# A nanobody against a DUF86 domain-containing protein

The site on this DUF86 domain-containing protein from a Phycisphaerae bacterium poses a mixed chemical problem: its helices and loops present acidic groups, polar side chains and hydrophobic patches. A nanobody must cover the nonpolar surface without stranding the polar groups.

Target: MSPRSPLARLDDMLEAVEKILRYTAGMTSDQLQADAKTLDAVIMNFSVLGEAASAVPDGIQSRWPDIPWRVITDMRNVITHQYFKVSPEILWETIQTQAPPLAEQLRDLVRTLEGESP

Starting nanobody: QVQLVESGGGSVQAGGSLRLSCAASGVLDDIKAMGWFRQAPGKQREFVAAIAKRGGRTYYADSVKGRFTITRDNAKNTMYLQMDSLKPEDTAVYYCNAYSYSSFYWSYVYWGQGTQVTVSS

Folding the sequences together gives this model.
Amino acid sequence: MSPRSPLARLDDMLEAVEKILRYTAGMTSDQLQADAKTLDAVIMNFSVLGEAASAVPDGIQSRWPDIPWRVITDMRNVITHQYFKVSPEILWETIQTQAPPLAEQLRDLVRTLEGESP
Amino acid sequence: QVQLVESGGGSVQAGGSLRLSCAASGVLDDIKAMGWFRQAPGKQREFVAAIAKRGGRTYYADSVKGRFTITRDNAKNTMYLQMDSLKPEDTAVYYCNAYSYSSFYWSYVYWGQGTQVTVSS
Repeated sequence: MSPRSPLARLDDMLEAVEKILRYTAGMTSDQLQADAKTLDAVIMNFSVLGEAASAVPDGIQSRWPDIPWRVITDMRNVITHQYFKVSPEILWETIQTQAPPLAEQLRDLVRTLEGESP
Repeated sequence: QVQLVESGGGSVQAGGSLRLSCAASGVLDDIKAMGWFRQAPGKQREFVAAIAKRGGRTYYADSVKGRFTITRDNAKNTMYLQMDSLKPEDTAVYYCNAYSYSSFYWSYVYWGQGTQVTVSS
């Protein structure tokens, strides 16, 4: 049996990050900014990521301190529509440089916890 | 306020090895992790490897797992990428980068200028 809700929350985080990467694959920054539908989907998945992170127990967070749990949890406060409309290059840079290593961190985390389940 | 300088690139035959270095200087207090990305001609820049400053956890793209090893010398502020069993598809410009996290930005990213790695068959 899987660990209770923590694994589900971590799977939600991983799925959200993978969607962000998949939706923006092959794009340029200008193309993303011009594609309101894709941009809205990306922003929604950052919000899903933050909500799922807020539900991950502190005991797990402390085992992976290199994941920026506080920043991720505060996504709605960090990713205001004003903020990313003012600095679209920052959104793009976050997607290009932070999402790939985070996906690997979450895969490592999920794999580790699954190995601890009976 | 952070400068990153890559070195160690070059040309090798398939199956060979190279070791890249990335020396960091400047105001490093807020750097949380360092990593490598690469860009082949006509392709998008792709993640290769990263290493956390705290705890030393390492992360690798699937395409390099088992062949590349990232390490960090905190005393020298230098990161290394040992690349073994190189393949022609590893040919790219390799960029080191460094991350910080702040309450205003998810990340603040610094990049080196890149070093060429060429693997011939």

All structures and changes in binding here are computed, not measured. Numbering is sequential along each chain, without an antibody scheme. Every substitution is in the nanobody, and the working design is the best one so far.

## CDR2 and the acidic patch

As I read the prediction, serine in place of Tyr59 is a large loss for binding. The tyrosine hydrogen-bonds to target Asp66 and packs against Asp66, Glu104, Gln105 and Asp108. Serine yields no reliable pose, plausibly because it is too short to span this patch.

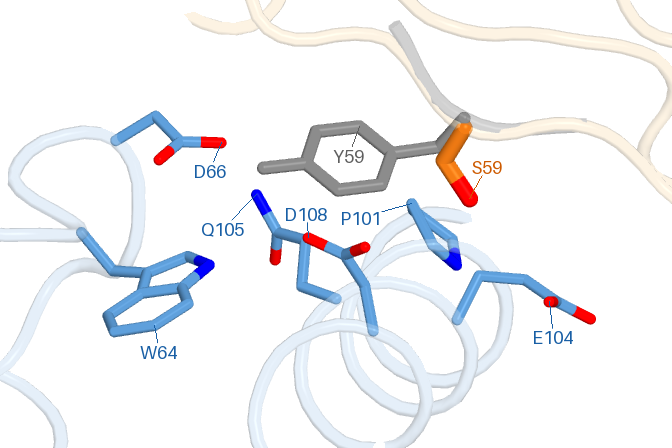
Serine replacing Tyr59, overlaid on the earlier pose near target Asp66 and Glu104, with the old side chain gray, the new orange and target residues blue. Each close-up shows one of several predicted models, with close polar atoms joined by dashes; the text follows the consensus of the predictions, so the two can differ.

Grafting asparagine in place of Tyr59 onto the working design greatly loosens its predicted grip. The complex is again unresolved. An amide can hydrogen-bond, but probably cannot match the ring's reach or surface.

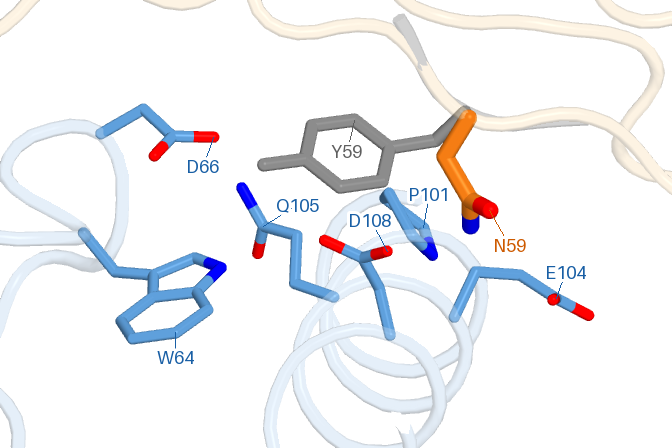
Asparagine replacing Tyr59, overlaid on the earlier pose near target Asp66, Glu104 and Gln105.

## The CDRs along the loop and helices

The design with tyrosine in place of Lys32 is a stronger predicted binder than the working design. The CDR1 lysine has no steady partner, whereas the ring rests on target Asp66 and Pro68, likely suiting the proline's nonpolar face. Binder Tyr101 also gains a hydrogen bond to the target's Pro65 backbone. Tyr32 is carried forward.

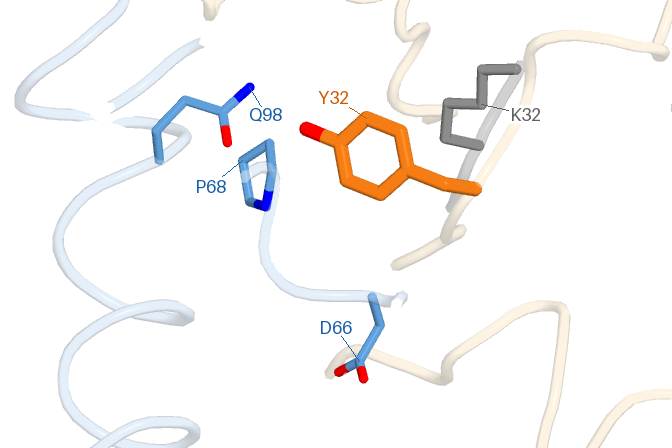
Tyrosine replacing Lys32, with target Asp66, Pro68 and Gln98.

Note on proline in place of Val109: probably neutral for predicted binding. Both residues only graze target Thr97 and Gln98, so little seems at stake at this CDR3 position. Valine stays.

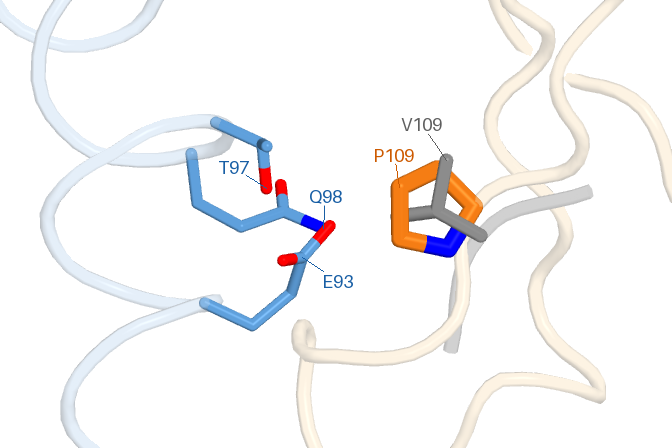
Proline replacing Val109, with target Glu93, Thr97 and Gln98.

Relative to the working design, leucine in place of Arg57 with glutamine in place of Ser107 makes a much poorer predicted binder. The CDR2 arginine hydrogen-bonds to the target's Arg63 backbone, packs on Trp64 and forms a salt bridge with Asp108; the CDR3 serine just brushes target Gln98. No dependable pose emerges. Leucine cannot make arginine's polar links, but the substitutions are not separated.

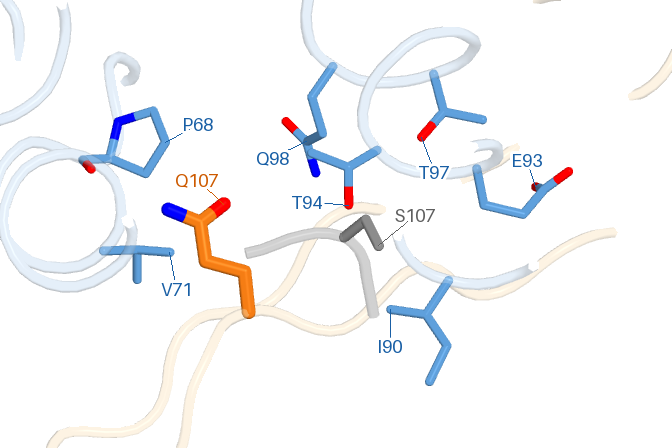
Glutamine replacing Ser107, overlaid on the earlier pose near target Thr94, Thr97 and Gln98.

Against the target, phenylalanine in place of Tyr59 with aspartate in place of Tyr99 performs far worse in prediction than the working design. Phenylalanine lacks the hydroxyl for target Asp66. Aspartate removes a CDR3 side chain that hydrogen-bonds to the target's Thr97 backbone and packs on Gln98. The pose is uncertain, and either change could be responsible.

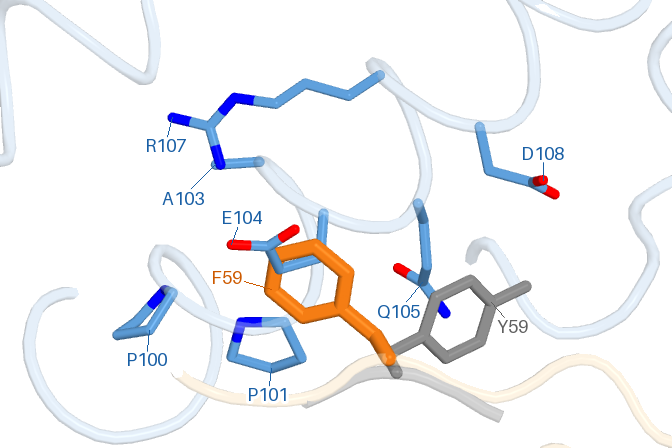
Phenylalanine replacing Tyr59, overlaid on the earlier pose near target Glu104, Gln105 and Asp108.

To my eye, isoleucine in place of Tyr59 with leucine in place of Tyr105 is a large predicted loss. Isoleucine still meets target Glu104 and Gln105 but loses Asp66 and Asp108, and binder Arg57 loses its salt bridge. In CDR3, leucine keeps target Val78 and trades Ile90 for Met75. The thinner hold on the acidic patch is a likely, unisolated cause.

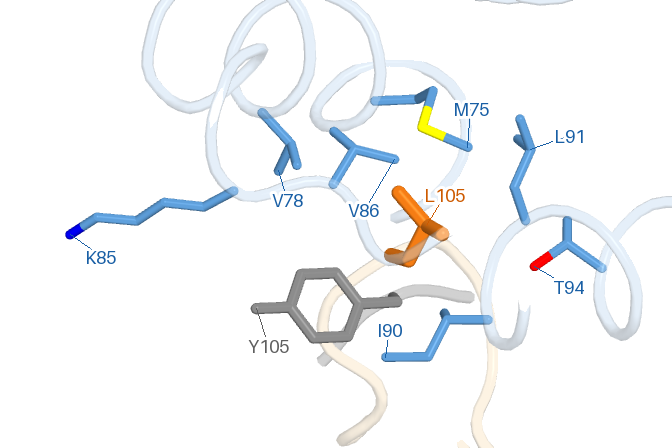
Leucine replacing Tyr105, with target Met75, Val78 and Ile90.

Introducing lysine in place of Arg57 and phenylalanine in place of Tyr99 loosens the working design's modelled grip. Lysine retains target Trp64 and the Asp108 salt bridge, while phenylalanine packs on target Gln98 and Pro101. However, the hydrogen bonds to the target backbone at Arg63 and Thr97 disappear, and binder Tyr32 leaves Asp66. Preserving charge and ring shape appears insufficient for this pair.

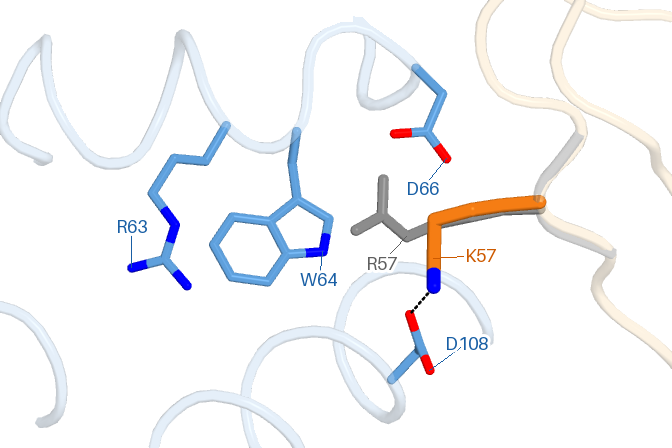
Lysine replacing Arg57, with target Arg63, Trp64 and Asp108.

The design with phenylalanine in place of Tyr101 is no different from the working design in predicted binding. The CDR3 ring stays on target Pro68 while the hydrogen bond to the Pro65 backbone goes, suggesting that this bond adds little. Tyrosine stays.

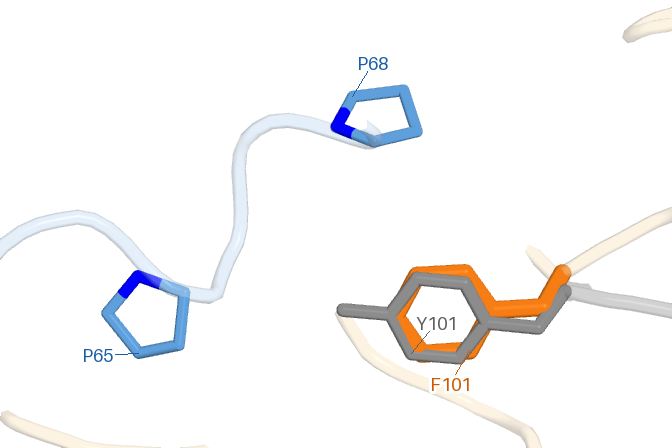
Phenylalanine replacing Tyr101, with target Pro65 and Pro68.

Note on tyrosine in place of Arg57: probably a much worse binder, by prediction. No trustworthy pose is found. This single substitution isolates the position, suggesting that a neutral, rigid ring cannot reproduce arginine's contacts with target Arg63, Trp64 and Asp108.

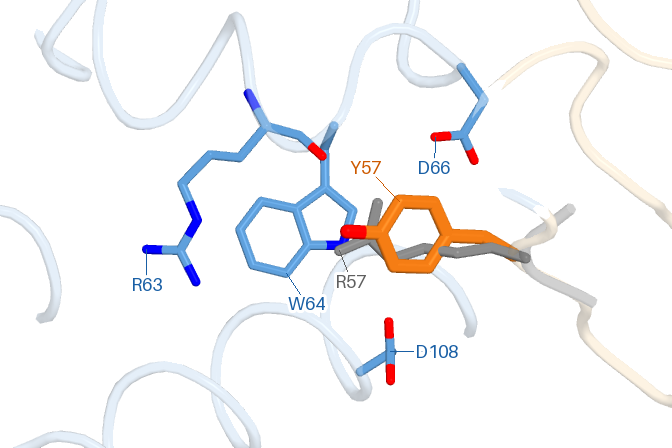
Tyrosine replacing Arg57, overlaid on the earlier pose near target Arg63, Trp64 and Asp108.

## CDR3 and the hydrophobic face

Compared with the working design, glycine in place of Tyr105 with phenylalanine in place of Trp106 makes a better predicted binder. The tryptophan lies among target residues including Phe46, Val71, Ile72, Met75 and Leu102. Phenylalanine instead covers Met75, Val78, Ile79 and Ile90, taking over the old tyrosine's patch, while glycine hardly touches the target. Binder Tyr101 exchanges its Pro65 bond for packing on Val71, and the binder's Ser107 backbone hydrogen-bonds to target Gln98. Glycine may let the loop resettle, but the credit belongs to the pair, and both are kept.

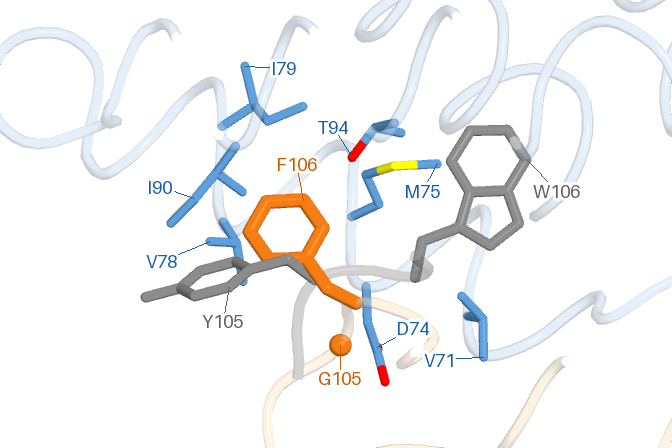
Glycine replacing Tyr105 and phenylalanine replacing Trp106, with target Met75, Val78, Ile79 and Ile90.

## Around Asp66 and Gln98

Against the target, leucine in place of Ala33 is predicted to perform far better than the working design. The CDR1 alanine has no stable contact, and leucine only skims target Asp66, Pro101 and Gln105. Binder Tyr99 gains target Pro101, while binder Phe106 loses Ile79. These small shifts do not explain so large a gain; leucine may fill space and brace neighbouring side chains. Leu33 is carried forward.

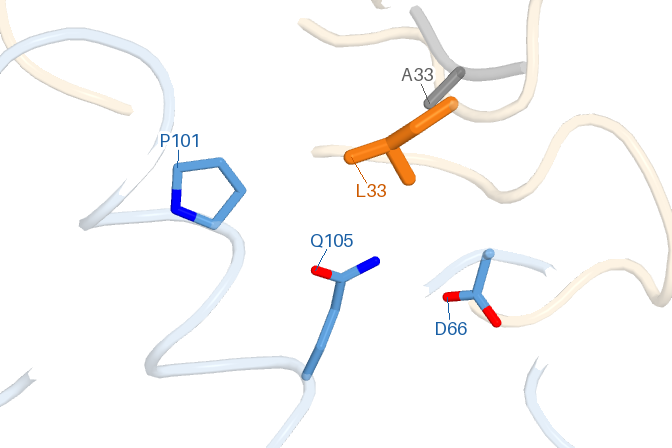
Leucine replacing Ala33, with target Asp66, Pro101 and Gln105.

The way I see it, phenylalanine in place of Tyr32 is a non-event for predicted binding. Either ring packs on target Asp66 and Pro68, so the hydroxyl looks dispensable. Tyrosine stays.

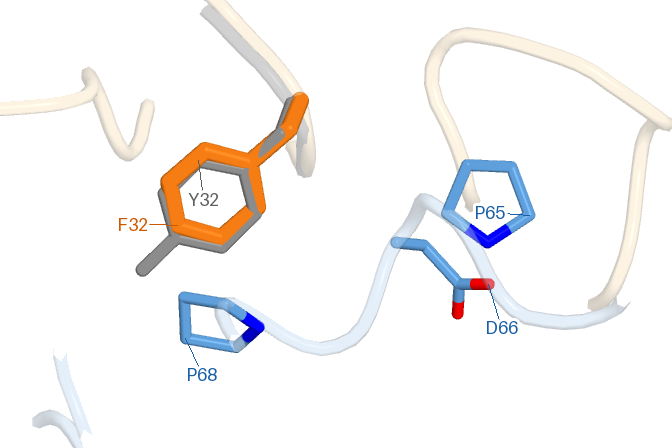
Phenylalanine replacing Tyr32, with target Pro65, Asp66 and Pro68.

Grafting on tryptophan in place of Tyr59 and glutamate in place of Ser107 sharply weakens the computed grip. The serine now hydrogen-bonds to target Gln98 through both backbone and side chain. Glutamate might disturb that, and tryptophan might crowd the acidic patch, but without a credible pose neither explanation can be checked.

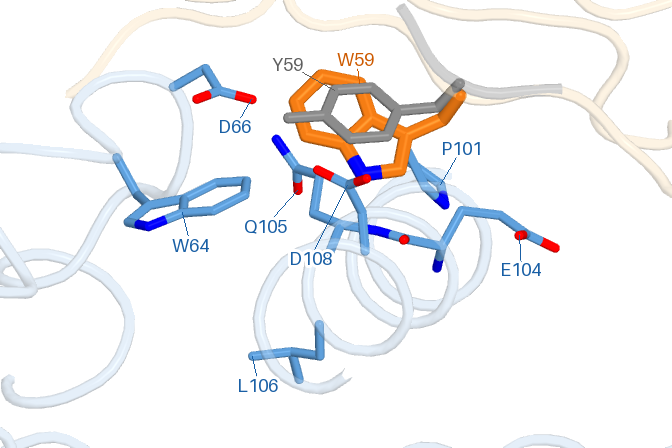
Tryptophan replacing Tyr59, overlaid on the earlier pose near target Asp66, Glu104 and Asp108.

The design with arginine in place of Tyr32 and glutamine in place of Tyr99 is predicted to bind about as well as the working design. Arginine keeps target Pro68 and hydrogen-bonds to the Asp66 backbone. Glutamine preserves the bond to the target's Thr97 backbone, though it packs only on Gln98. Binder Ser103 takes over from Ser107 in bonding to Gln98, and binder Tyr101 leaves Pro68. The exchanges seem to balance, and neither substitution is kept.

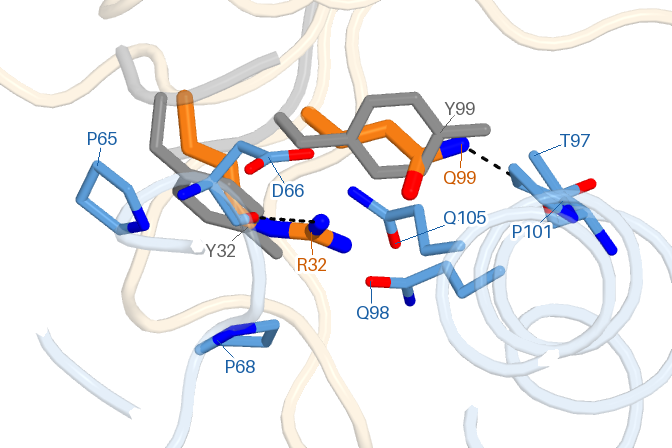
Arginine replacing Tyr32 and glutamine replacing Tyr99, with target Asp66, Pro68, Thr97 and Gln98.

Note on isoleucine in place of Arg54 with leucine in place of Arg57: expected to be a much worse binder. In CDR2, Arg54 scarcely reaches target Pro65, whereas Arg57, now without its salt bridge, still holds the Arg63 backbone and Trp64. The complex cannot be placed reliably. Earlier results make position 57 the likelier cause.

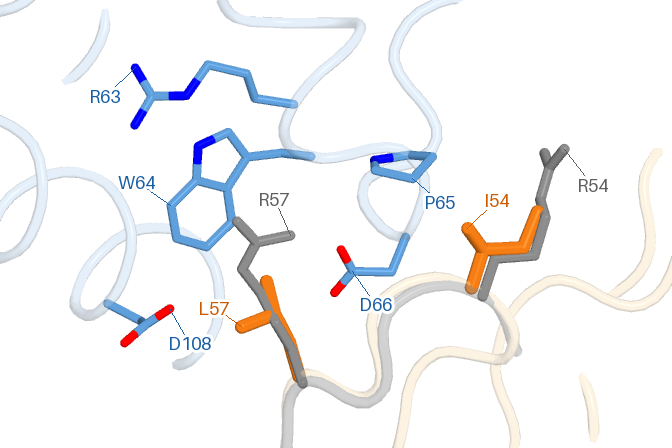
Isoleucine replacing Arg54 and leucine replacing Arg57, overlaid on the earlier pose near target Arg63, Trp64 and Pro65.

## What this target wants

The best design carries Tyr32, Leu33, Gly105 and Phe106. It is predicted to bind far better than the starting nanobody, with a confidently modelled interface.

Final nanobody: QVQLVESGGGSVQAGGSLRLSCAASGVLDDIYLMGWFRQAPGKQREFVAAIAKRGGRTYYADSVKGRFTITRDNAKNTMYLQMDSLKPEDTAVYYCNAYSYSSFGFSYVYWGQGTQVTVSS

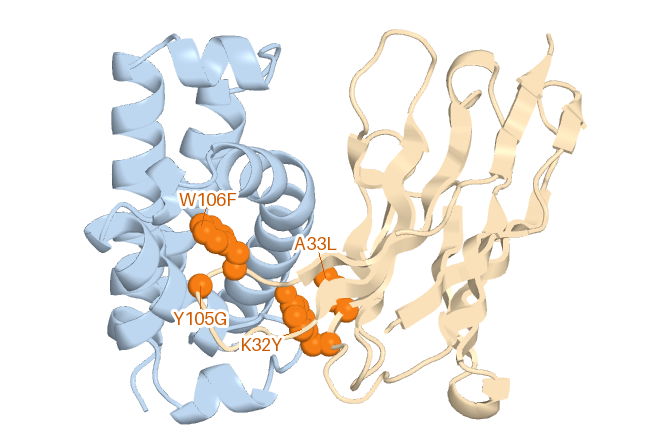
The final complex, with the target pale blue, the nanobody pale orange and side chains that differ from the start as orange spheres.

The predictions favor two CDR2 anchors: Tyr59, whose ring and hydroxyl span the acidic patch, and Arg57, which reaches the target's Arg63 backbone and Trp64. In CDR1 they favor leucine at 33 and a side chain at 32 that covers target Pro68, with either tyrosine or phenylalanine serving.

In CDR3 they favor Gly105 paired with Phe106 over the target's hydrophobic face, and apparently a hydrogen-bond donor at 99 for the Thr97 backbone. Binder framework residues Phe37, Phe47 and Trp111 also pack around target Thr97, Pro100 and Pro101, though they are untested. Position 109 tolerates proline, and 101 can spare its hydroxyl.

Avoid replacing Tyr59 or Arg57: every design that does so, alone or in combination, is predicted to bind worse.